# An antibody Fv against an mRNA interferase

The starting design was an antibody Fv that used loops from both chains to cover a patch of strands and loops on its target, an mRNA interferase. The structures were computed, as was every verdict on whether a substitution strengthened, weakened or maintained binding; nothing was measured.

Target sequence: MKKGDVYEVFLDPTLGSEQSGRRPAVIISGDLANTNLNTVIVVPFTTKLKKYHNNLILNPNKKNGLSKKSEAMPIHIRSLAKERLKVKIGTLTVSEMNKIIDGLEKIIKY

Starting design: VH: QVQLVQSGAEVKKPGASVKVSCKAFGYTFTKYYIHWVRQAPGQGLEWVGWIIPKDGDTRYAQKFQGRVTMTRDTSISTAYMELSRLRSDDTAVYYCARDYIGDQLGLPSWGQGTMVTVSS VL: DIQMTQSPSSVSASVGDRVTIACQASQYVDDYLNWYQQRPGKAPQLLIYAADDLASGVPSRFSGSGSGTDFTLTINSLQPEDFATYYCQQDYSERFTFGGGTKLEIK

Residues were numbered sequentially along each chain, without an antibody numbering scheme.

Heavy-chain Tyr33 and the backbone of heavy-chain Gly102 hydrogen-bonded to the target's Glu8, while heavy-chain Trp50, Ile52 and Ile101 together covered the target's Phe10, Lys86 and Val87. Salt bridges linked heavy-chain Asp57 and light-chain Glu94 to target Lys86, heavy-chain Asp99 to target Arg22, and light-chain Asp31 to target Lys48. Light-chain Tyr32 and Tyr92 lay along the target's Ser20 to Arg22 stretch, and heavy-chain Tyr100 and Asp103 reached its Ser67 loop.

Each round made substitutions in the template, the best design up to that point.

## Around the target's Arg22, Glu8 and Lys68

Round 1 made light-chain Y32D, which was expected to reduce affinity. Tyr32 had rested against the target's Arg22 and hydrogen-bonded to its backbone. Aspartate might seem a natural partner for arginine, but it lacks the ring and the reach that these contacts probably needed. The variant could not be placed reliably on the target, and the starting design remained the template.

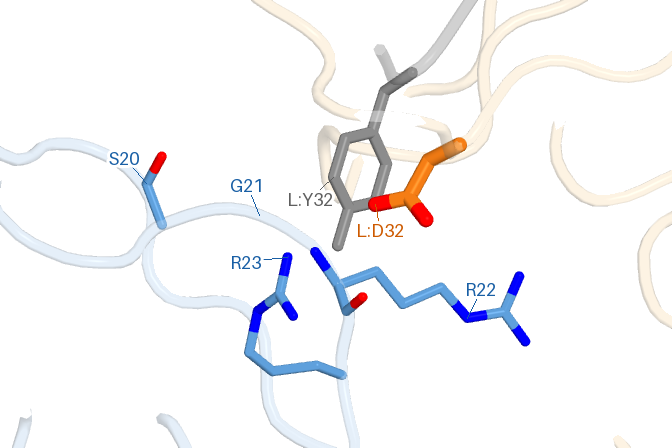
Light-chain Y32D beside target Ser20 to Arg23, with the old side chain in gray, the new one in orange and target residues in blue. Throughout, dashed lines are the polar contacts of just the one model drawn; the text goes by what most predictions agree on, which may be fewer bonds.

Round 2 combined heavy-chain Y33R and Y100D with light-chain D31L, and lower affinity was expected. The original residues had supplied, respectively, a hydrogen bond to target Glu8, packing against target Ser67 and a salt bridge to target Lys48. Leucine cannot form that bridge, but with the new binding geometry uncertain, no single substitution could be blamed. The set was dropped.

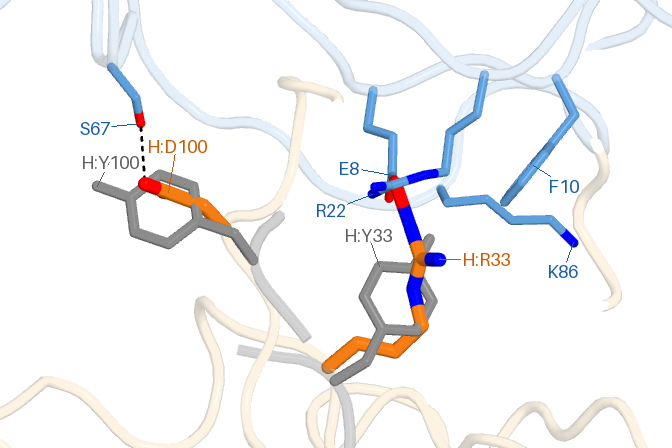
Heavy-chain Y33R and Y100D with target Glu8, Phe10, Arg22, Ser67 and Lys86.

Light-chain D53S, in round 3, was expected to reduce affinity and was not kept. Asp53 in CDR-L2 had only grazed the target's Lys68, and the serine variant yielded no trustworthy complex. A loss of charge attraction was possible, but so slight a contact did not explain the result.

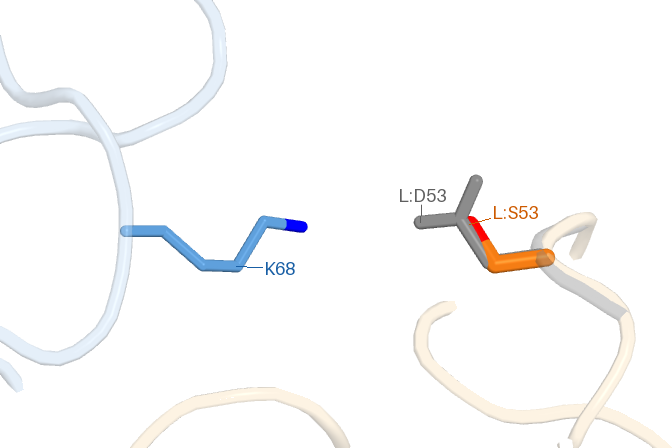
Light-chain D53S near target Lys68, with the variant overlaid on the template's pose.

## CDR-H2 and the aromatic side chains

In round 4, heavy-chain D57E, I101N and G102Y together lowered the expected affinity. Asp57 had paired with target Lys86, Ile101 had leaned on target Val87, and the Gly102 backbone had bonded to target Glu8. The set preserved the acidic charge but made a hydrophobic contact polar and put a ring where there had been no side chain. Any of the substitutions could have disturbed the fit, which was left unresolved, and the template stood.

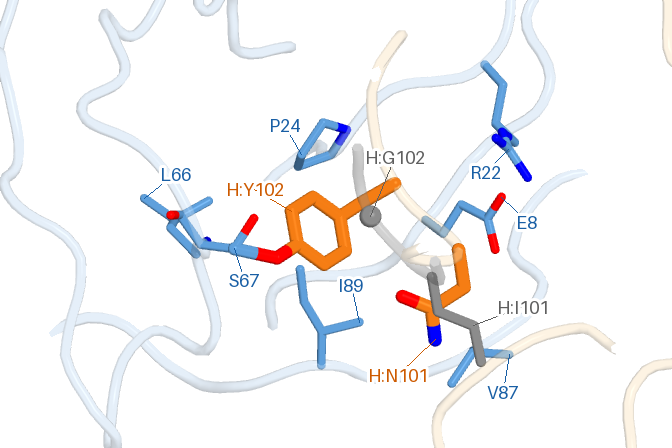
Heavy-chain G102Y and I101N among target Glu8, Arg22, Ser67, Val87 and Ile89.

Round 5 introduced light-chain Y49F, D53E and Y92W, a combination expected to reduce affinity. Framework Tyr49 and CDR-L2 Asp53 had merely brushed target Lys68. Tyr92 had been more involved, lying against the target's Asp12, Ser20 and Gly21 and hydrogen-bonding to Ser20. Tryptophan is larger and has no hydroxyl, which made it a plausible cause, though it was not tested alone. No dependable binding mode emerged, and the set was discarded.

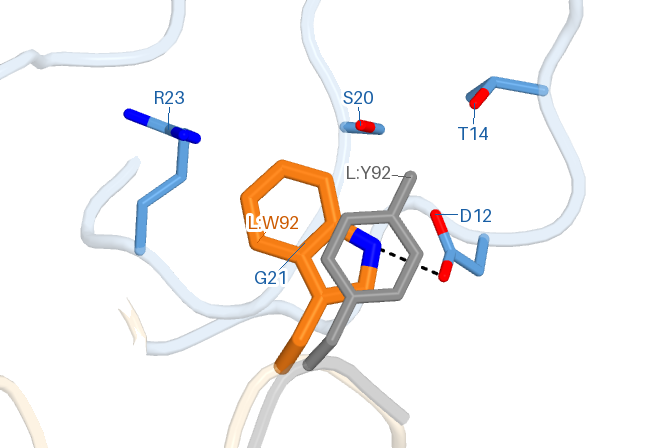
Light-chain Y92W with target Asp12, Thr14, Ser20, Gly21 and Arg23.

Round 6 tried heavy-chain W50V, and affinity was expected to fall. The broad indole of Trp50 in CDR-H2 had spanned the target's Phe10 and Lys86. Valine is also hydrophobic but was probably too short to cover that surface, although the model was too uncertain to show its contacts. Tryptophan stayed.

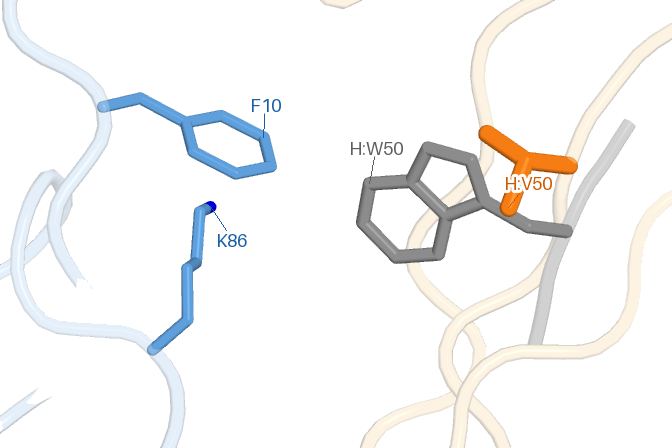
Heavy-chain W50V facing target Phe10 and Lys86.

With light-chain Y28Q in round 7, the expectation was reduced affinity. Tyr28 in CDR-L1 had made only glancing contact with target Ser20, and the glutamine variant had no well-defined position on the target. The contacts offered no clear explanation, and the template was unchanged.

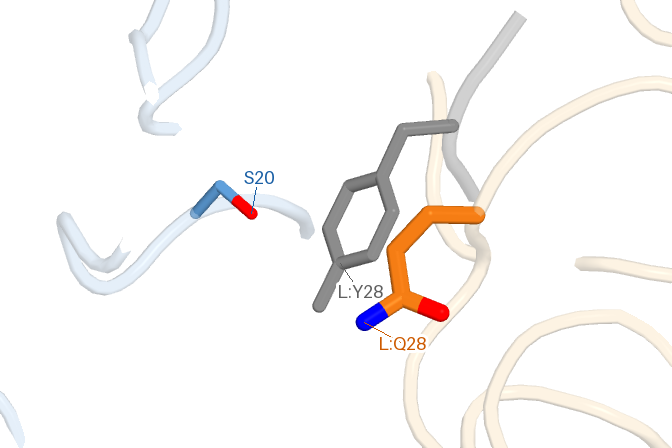
Light-chain Y28Q next to target Ser20.

Round 8 joined heavy-chain Y33N to light-chain D31Y and S93E and was expected to reduce affinity. It shortened the side chain that had reached target Glu8 and removed the charge that had paired with target Lys48. Ser93 had skimmed the target's Phe10 and Asp12, so a glutamate there might also have been repelled by Asp12. These possibilities could not be separated, the complex was poorly determined, and none of the substitutions was kept.

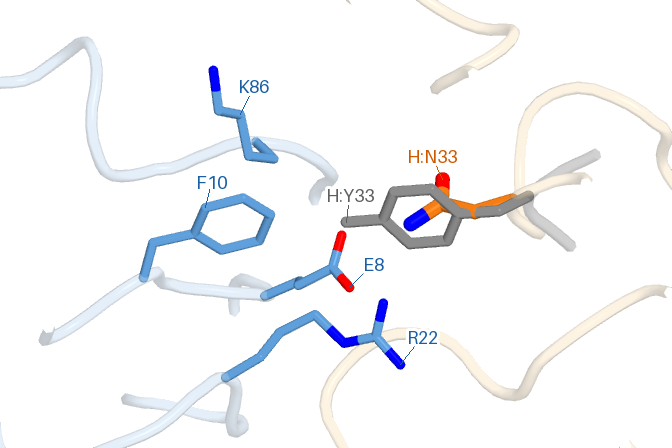
Heavy-chain Y33N with target Glu8, Phe10, Arg22 and Lys86.

## CDR-L3 and the CDR-H3 glycines

Heavy-chain G106A, in round 9, reduced the expected affinity. Gly106 had no persistent contact with the target, yet the alanine variant could not be positioned with confidence. The contacts did not account for this, though glycine allows backbone angles that alanine disfavors, and CDR-H3 may have relied on them. Glycine was retained.

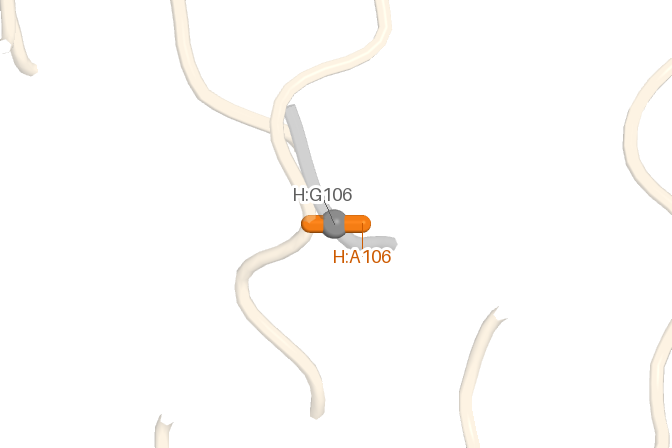
Heavy-chain G106A overlaid on the template's pose, with no target residue close enough to draw.

Round 10 made light-chain F96H, for which weaker affinity was expected. Phe96 in CDR-L3 had been at the very edge of contact with target Arg22, too little to explain the outcome. A smaller, more polar ring may have supported the neighboring loops less well, but no reliable structure was available to check this. The substitution was set aside.

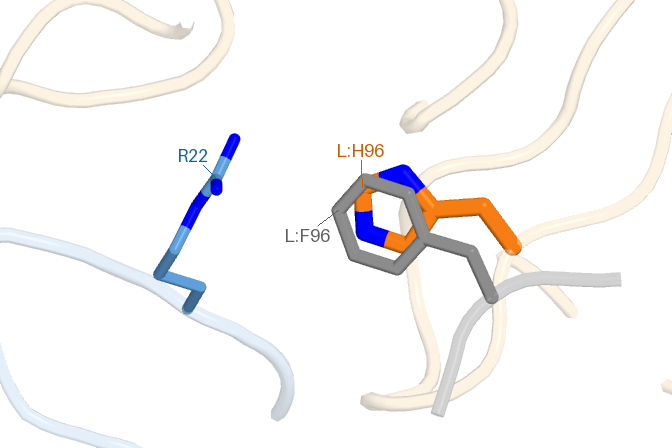
Light-chain F96H near target Arg22.

In round 11, heavy-chain G102I was expected to reduce affinity. Gly102 had approached target Glu8 closely enough to hydrogen-bond through its backbone, whereas the isoleucine variant found no convincing fit and was dropped. Taken with the tyrosine in round 4, this suggested that the position had little room for bulk or needed glycine's flexibility.

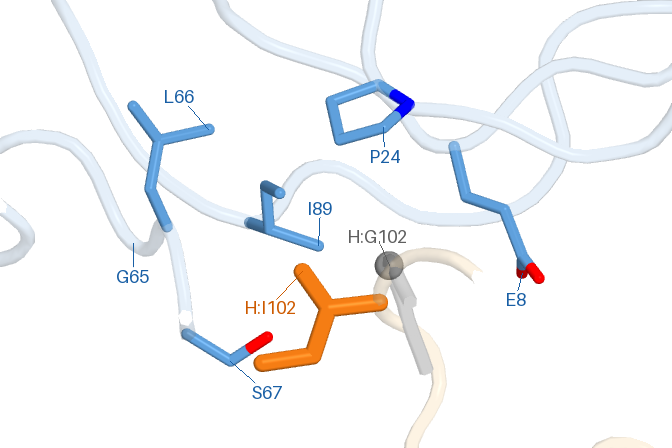
Heavy-chain G102I among target Glu8, Pro24, Leu66, Ser67 and Ile89.

Light-chain E94F followed in round 12, with an expected loss of affinity. Glu94 had both rested on target Phe10 and formed a salt bridge with target Lys86. Phenylalanine could in principle stack against the target's ring, but it cannot pair with lysine, so the lost charge was a likely cost. Its actual contacts remained uncertain, and glutamate stayed.

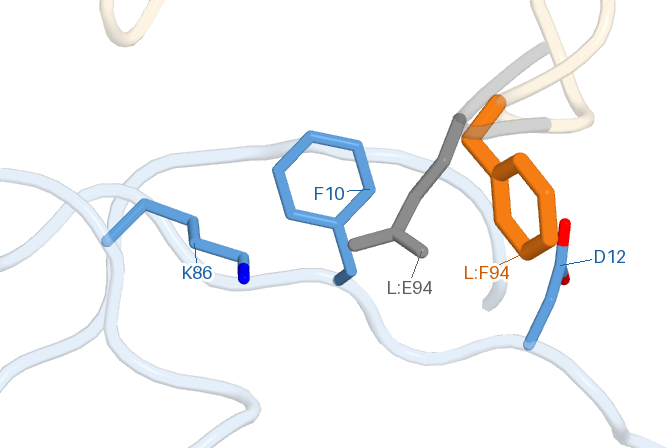
Light-chain E94F with target Phe10, Asp12 and Lys86.

Round 13 brought heavy-chain Y33A and D103Y together with light-chain Y92R, and the set was expected to reduce affinity. Asp103 had bonded through its backbone to target Arg22, hydrogen-bonded to target Ser67, and lain against both that serine and target Lys68. The other substitutions took away the rings beside target Glu8 and Ser20. With so much altered and no credible complex, the cause could not be assigned. The starting design was still the template.

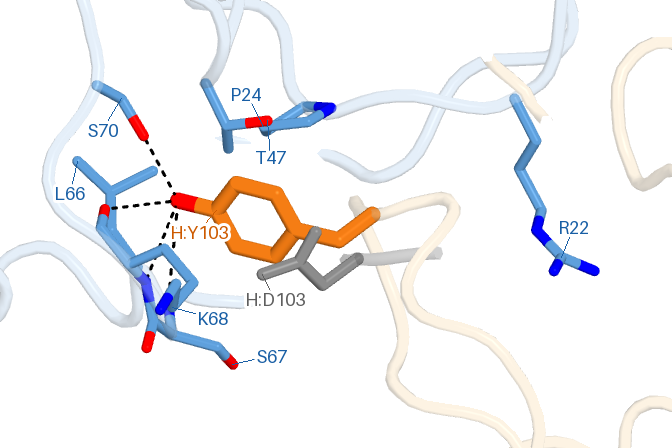
Heavy-chain D103Y with target Arg22, Pro24, Thr47, Ser67 and Lys68.

## Along CDR-H3

Round 14 made heavy-chain Q104P, which was expected to enhance affinity. Gln104 had made no lasting target contact, and proline only just reached target Arg22. Elsewhere, heavy-chain Asp103 gained packing against target Pro24, and light-chain Asp30 and Tyr32 gained hydrogen bonds to target Ser20, the latter to its backbone. Light-chain Tyr92 lost its bond to that serine, and light-chain Asp31 lost its salt bridge to target Lys48. Because proline restricts the backbone, it may have acted mainly by shaping the loop. This variant became the template.

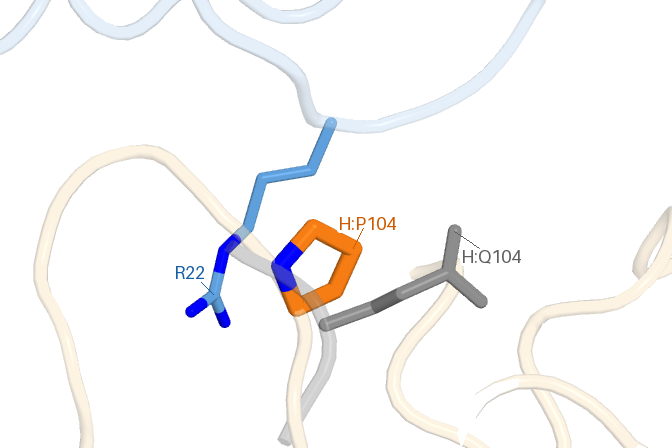
Heavy-chain Q104P beside target Arg22.

Round 15 added heavy-chain Y100K and I101V and light-chain S93Q, and affinity was expected to rise greatly. Tyr100 had leaned on target Ser67, whereas Lys100 hydrogen-bonded to target Arg22 through its backbone, so the new contact did not involve lysine's charge. Val101 kept isoleucine's contacts with target Glu8 and Val87 but no longer reached target Ile89. Gln93 settled against target Asp12, where the template's shorter serine had made no consistent contact.

Around them, heavy-chain Trp50 gained packing on target Lys86, the heavy-chain Gly102 backbone bonded to target Ser67, and light-chain Tyr92 recovered its bond to target Ser20 as light-chain Asp30 lost its own. Heavy-chain Asp103 gave up its contact with target Pro24 and its bond to the backbone of target Ser67. The pattern suggested a better seating of the loops, though no one substitution could be credited. All three entered the template.

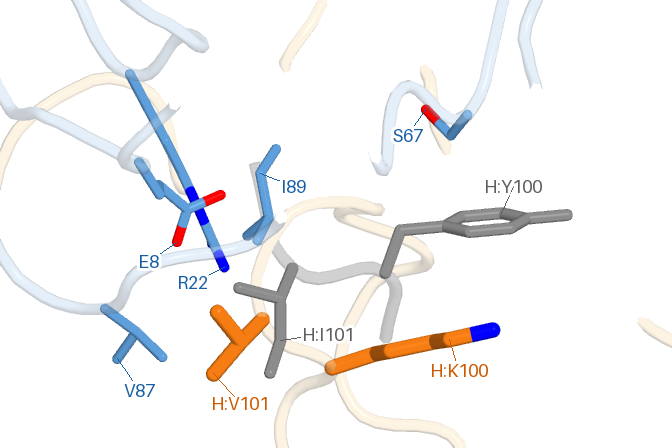
Heavy-chain I101V and Y100K with target Glu8, Arg22, Ser67, Val87 and Ile89.

Heavy-chain P108D, in round 16, was expected to enhance affinity and was carried forward. Neither proline nor aspartate at this position near the base of CDR-H3 held a contact with the target, so the contacts left the gain unexplained. An indirect effect on loop shape or overall charge was possible.

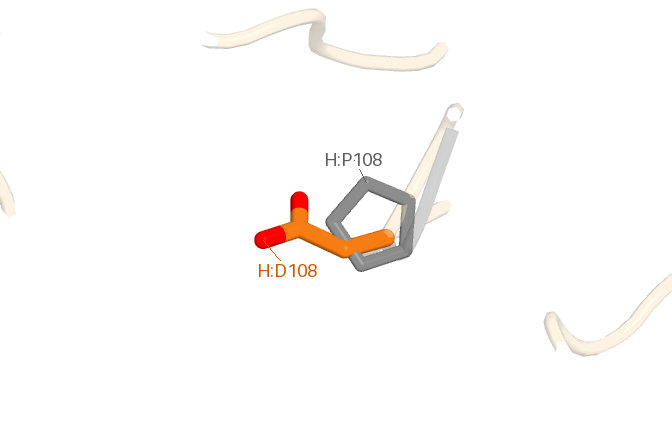
Heavy-chain P108D, with no target residue near enough to be shown.

## CDR-H1 and the neighboring CDR-H3

Round 17 combined heavy-chain I34M, D103S and P104E, which were expected to reduce affinity sharply. Position 34 made no regular target contact before or after. Asp103 had packed against target Ser67, and Pro104 by now rested on target Arg22, but their replacements only grazed that serine. Heavy-chain Val101 picked up packing on target Glu8, which this template lacked, while light-chain Tyr92 lost its bond to the backbone of target Ser20 and light-chain Gln93 left target Asp12. The result fitted a structural role for the proline without isolating it, and the set was rejected.

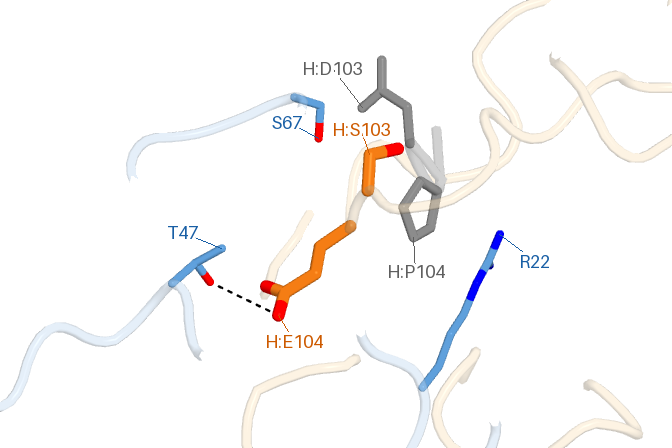
Heavy-chain D103S and P104E with target Arg22, Thr47 and Ser67.

Round 18 tested heavy-chain Y33W, and a large reduction in affinity was expected. Tryptophan hydrogen-bonded to target Glu8, as tyrosine had, and added packing against target Phe10 and Lys86, so the contacts alone did not explain the loss. The larger ring may have crowded a patch already served by heavy-chain Trp50 and light-chain Glu94. The template kept tyrosine.

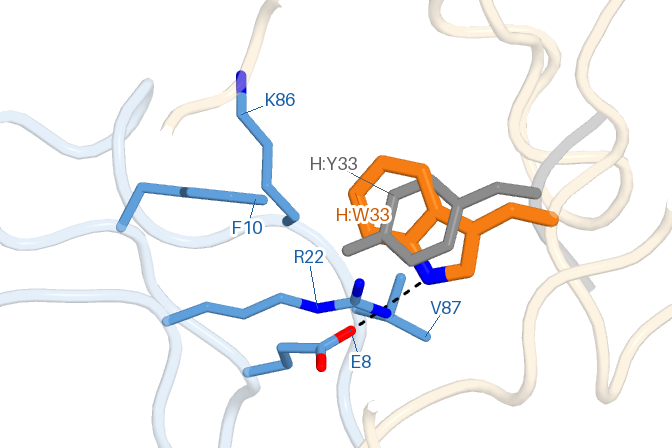
Heavy-chain Y33W among target Glu8, Phe10, Arg22, Lys86 and Val87.

## The whole interface

The best design was the template from round 16, carrying heavy-chain Y100K, I101V, Q104P and P108D and light-chain S93Q. Its interface was modelled with confidence, and its expected affinity was far above that of the starting design.

Final design: VH: QVQLVQSGAEVKKPGASVKVSCKAFGYTFTKYYIHWVRQAPGQGLEWVGWIIPKDGDTRYAQKFQGRVTMTRDTSISTAYMELSRLRSDDTAVYYCARDKVGDPLGLDSWGQGTMVTVSS VL: DIQMTQSPSSVSASVGDRVTIACQASQYVDDYLNWYQQRPGKAPQLLIYAADDLASGVPSRFSGSGSGTDFTLTINSLQPEDFATYYCQQDYQERFTFGGGTKLEIK

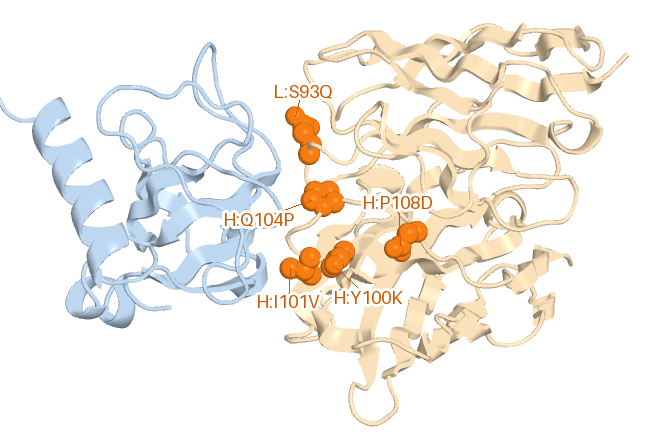
The whole final complex, with the target in pale blue, the binder in pale orange and the side chains that differ from the start as orange spheres.

The predictions favored a binder that met the target's basic residues with acids: heavy-chain Asp99 at Arg22, heavy-chain Asp57 and light-chain Glu94 at Lys86, and light-chain Asp30 and Asp31 at Lys48. Tyrosine suited heavy-chain position 33, facing target Glu8, and light-chain positions 32 and 92, along target Ser20 to Arg22. Hydrophobic heavy-chain Trp50, Ile52 and Val101 covered target Lys86 and Val87.

In CDR-H3, the predictions appeared to favor a close backbone fit, with heavy-chain Gly102 bonding to target Glu8 and Ser67, heavy-chain Asp103 and Pro104 resting on target Ser67 and Arg22, and heavy-chain Asp108 outside the contact area. Heavy-chain Lys100 and Val101 and light-chain Gln93 were supported only as a group.

The predictions argued against enlarging heavy-chain Gly102 or Gly106, shrinking heavy-chain Trp50 or light-chain Tyr32, and trading light-chain Glu94 for a hydrophobic ring. They also favored leaving light-chain Tyr28, Asp53 and Phe96 in place despite their marginal contacts, and keeping heavy-chain Tyr33 even though a larger ring touched more of the target.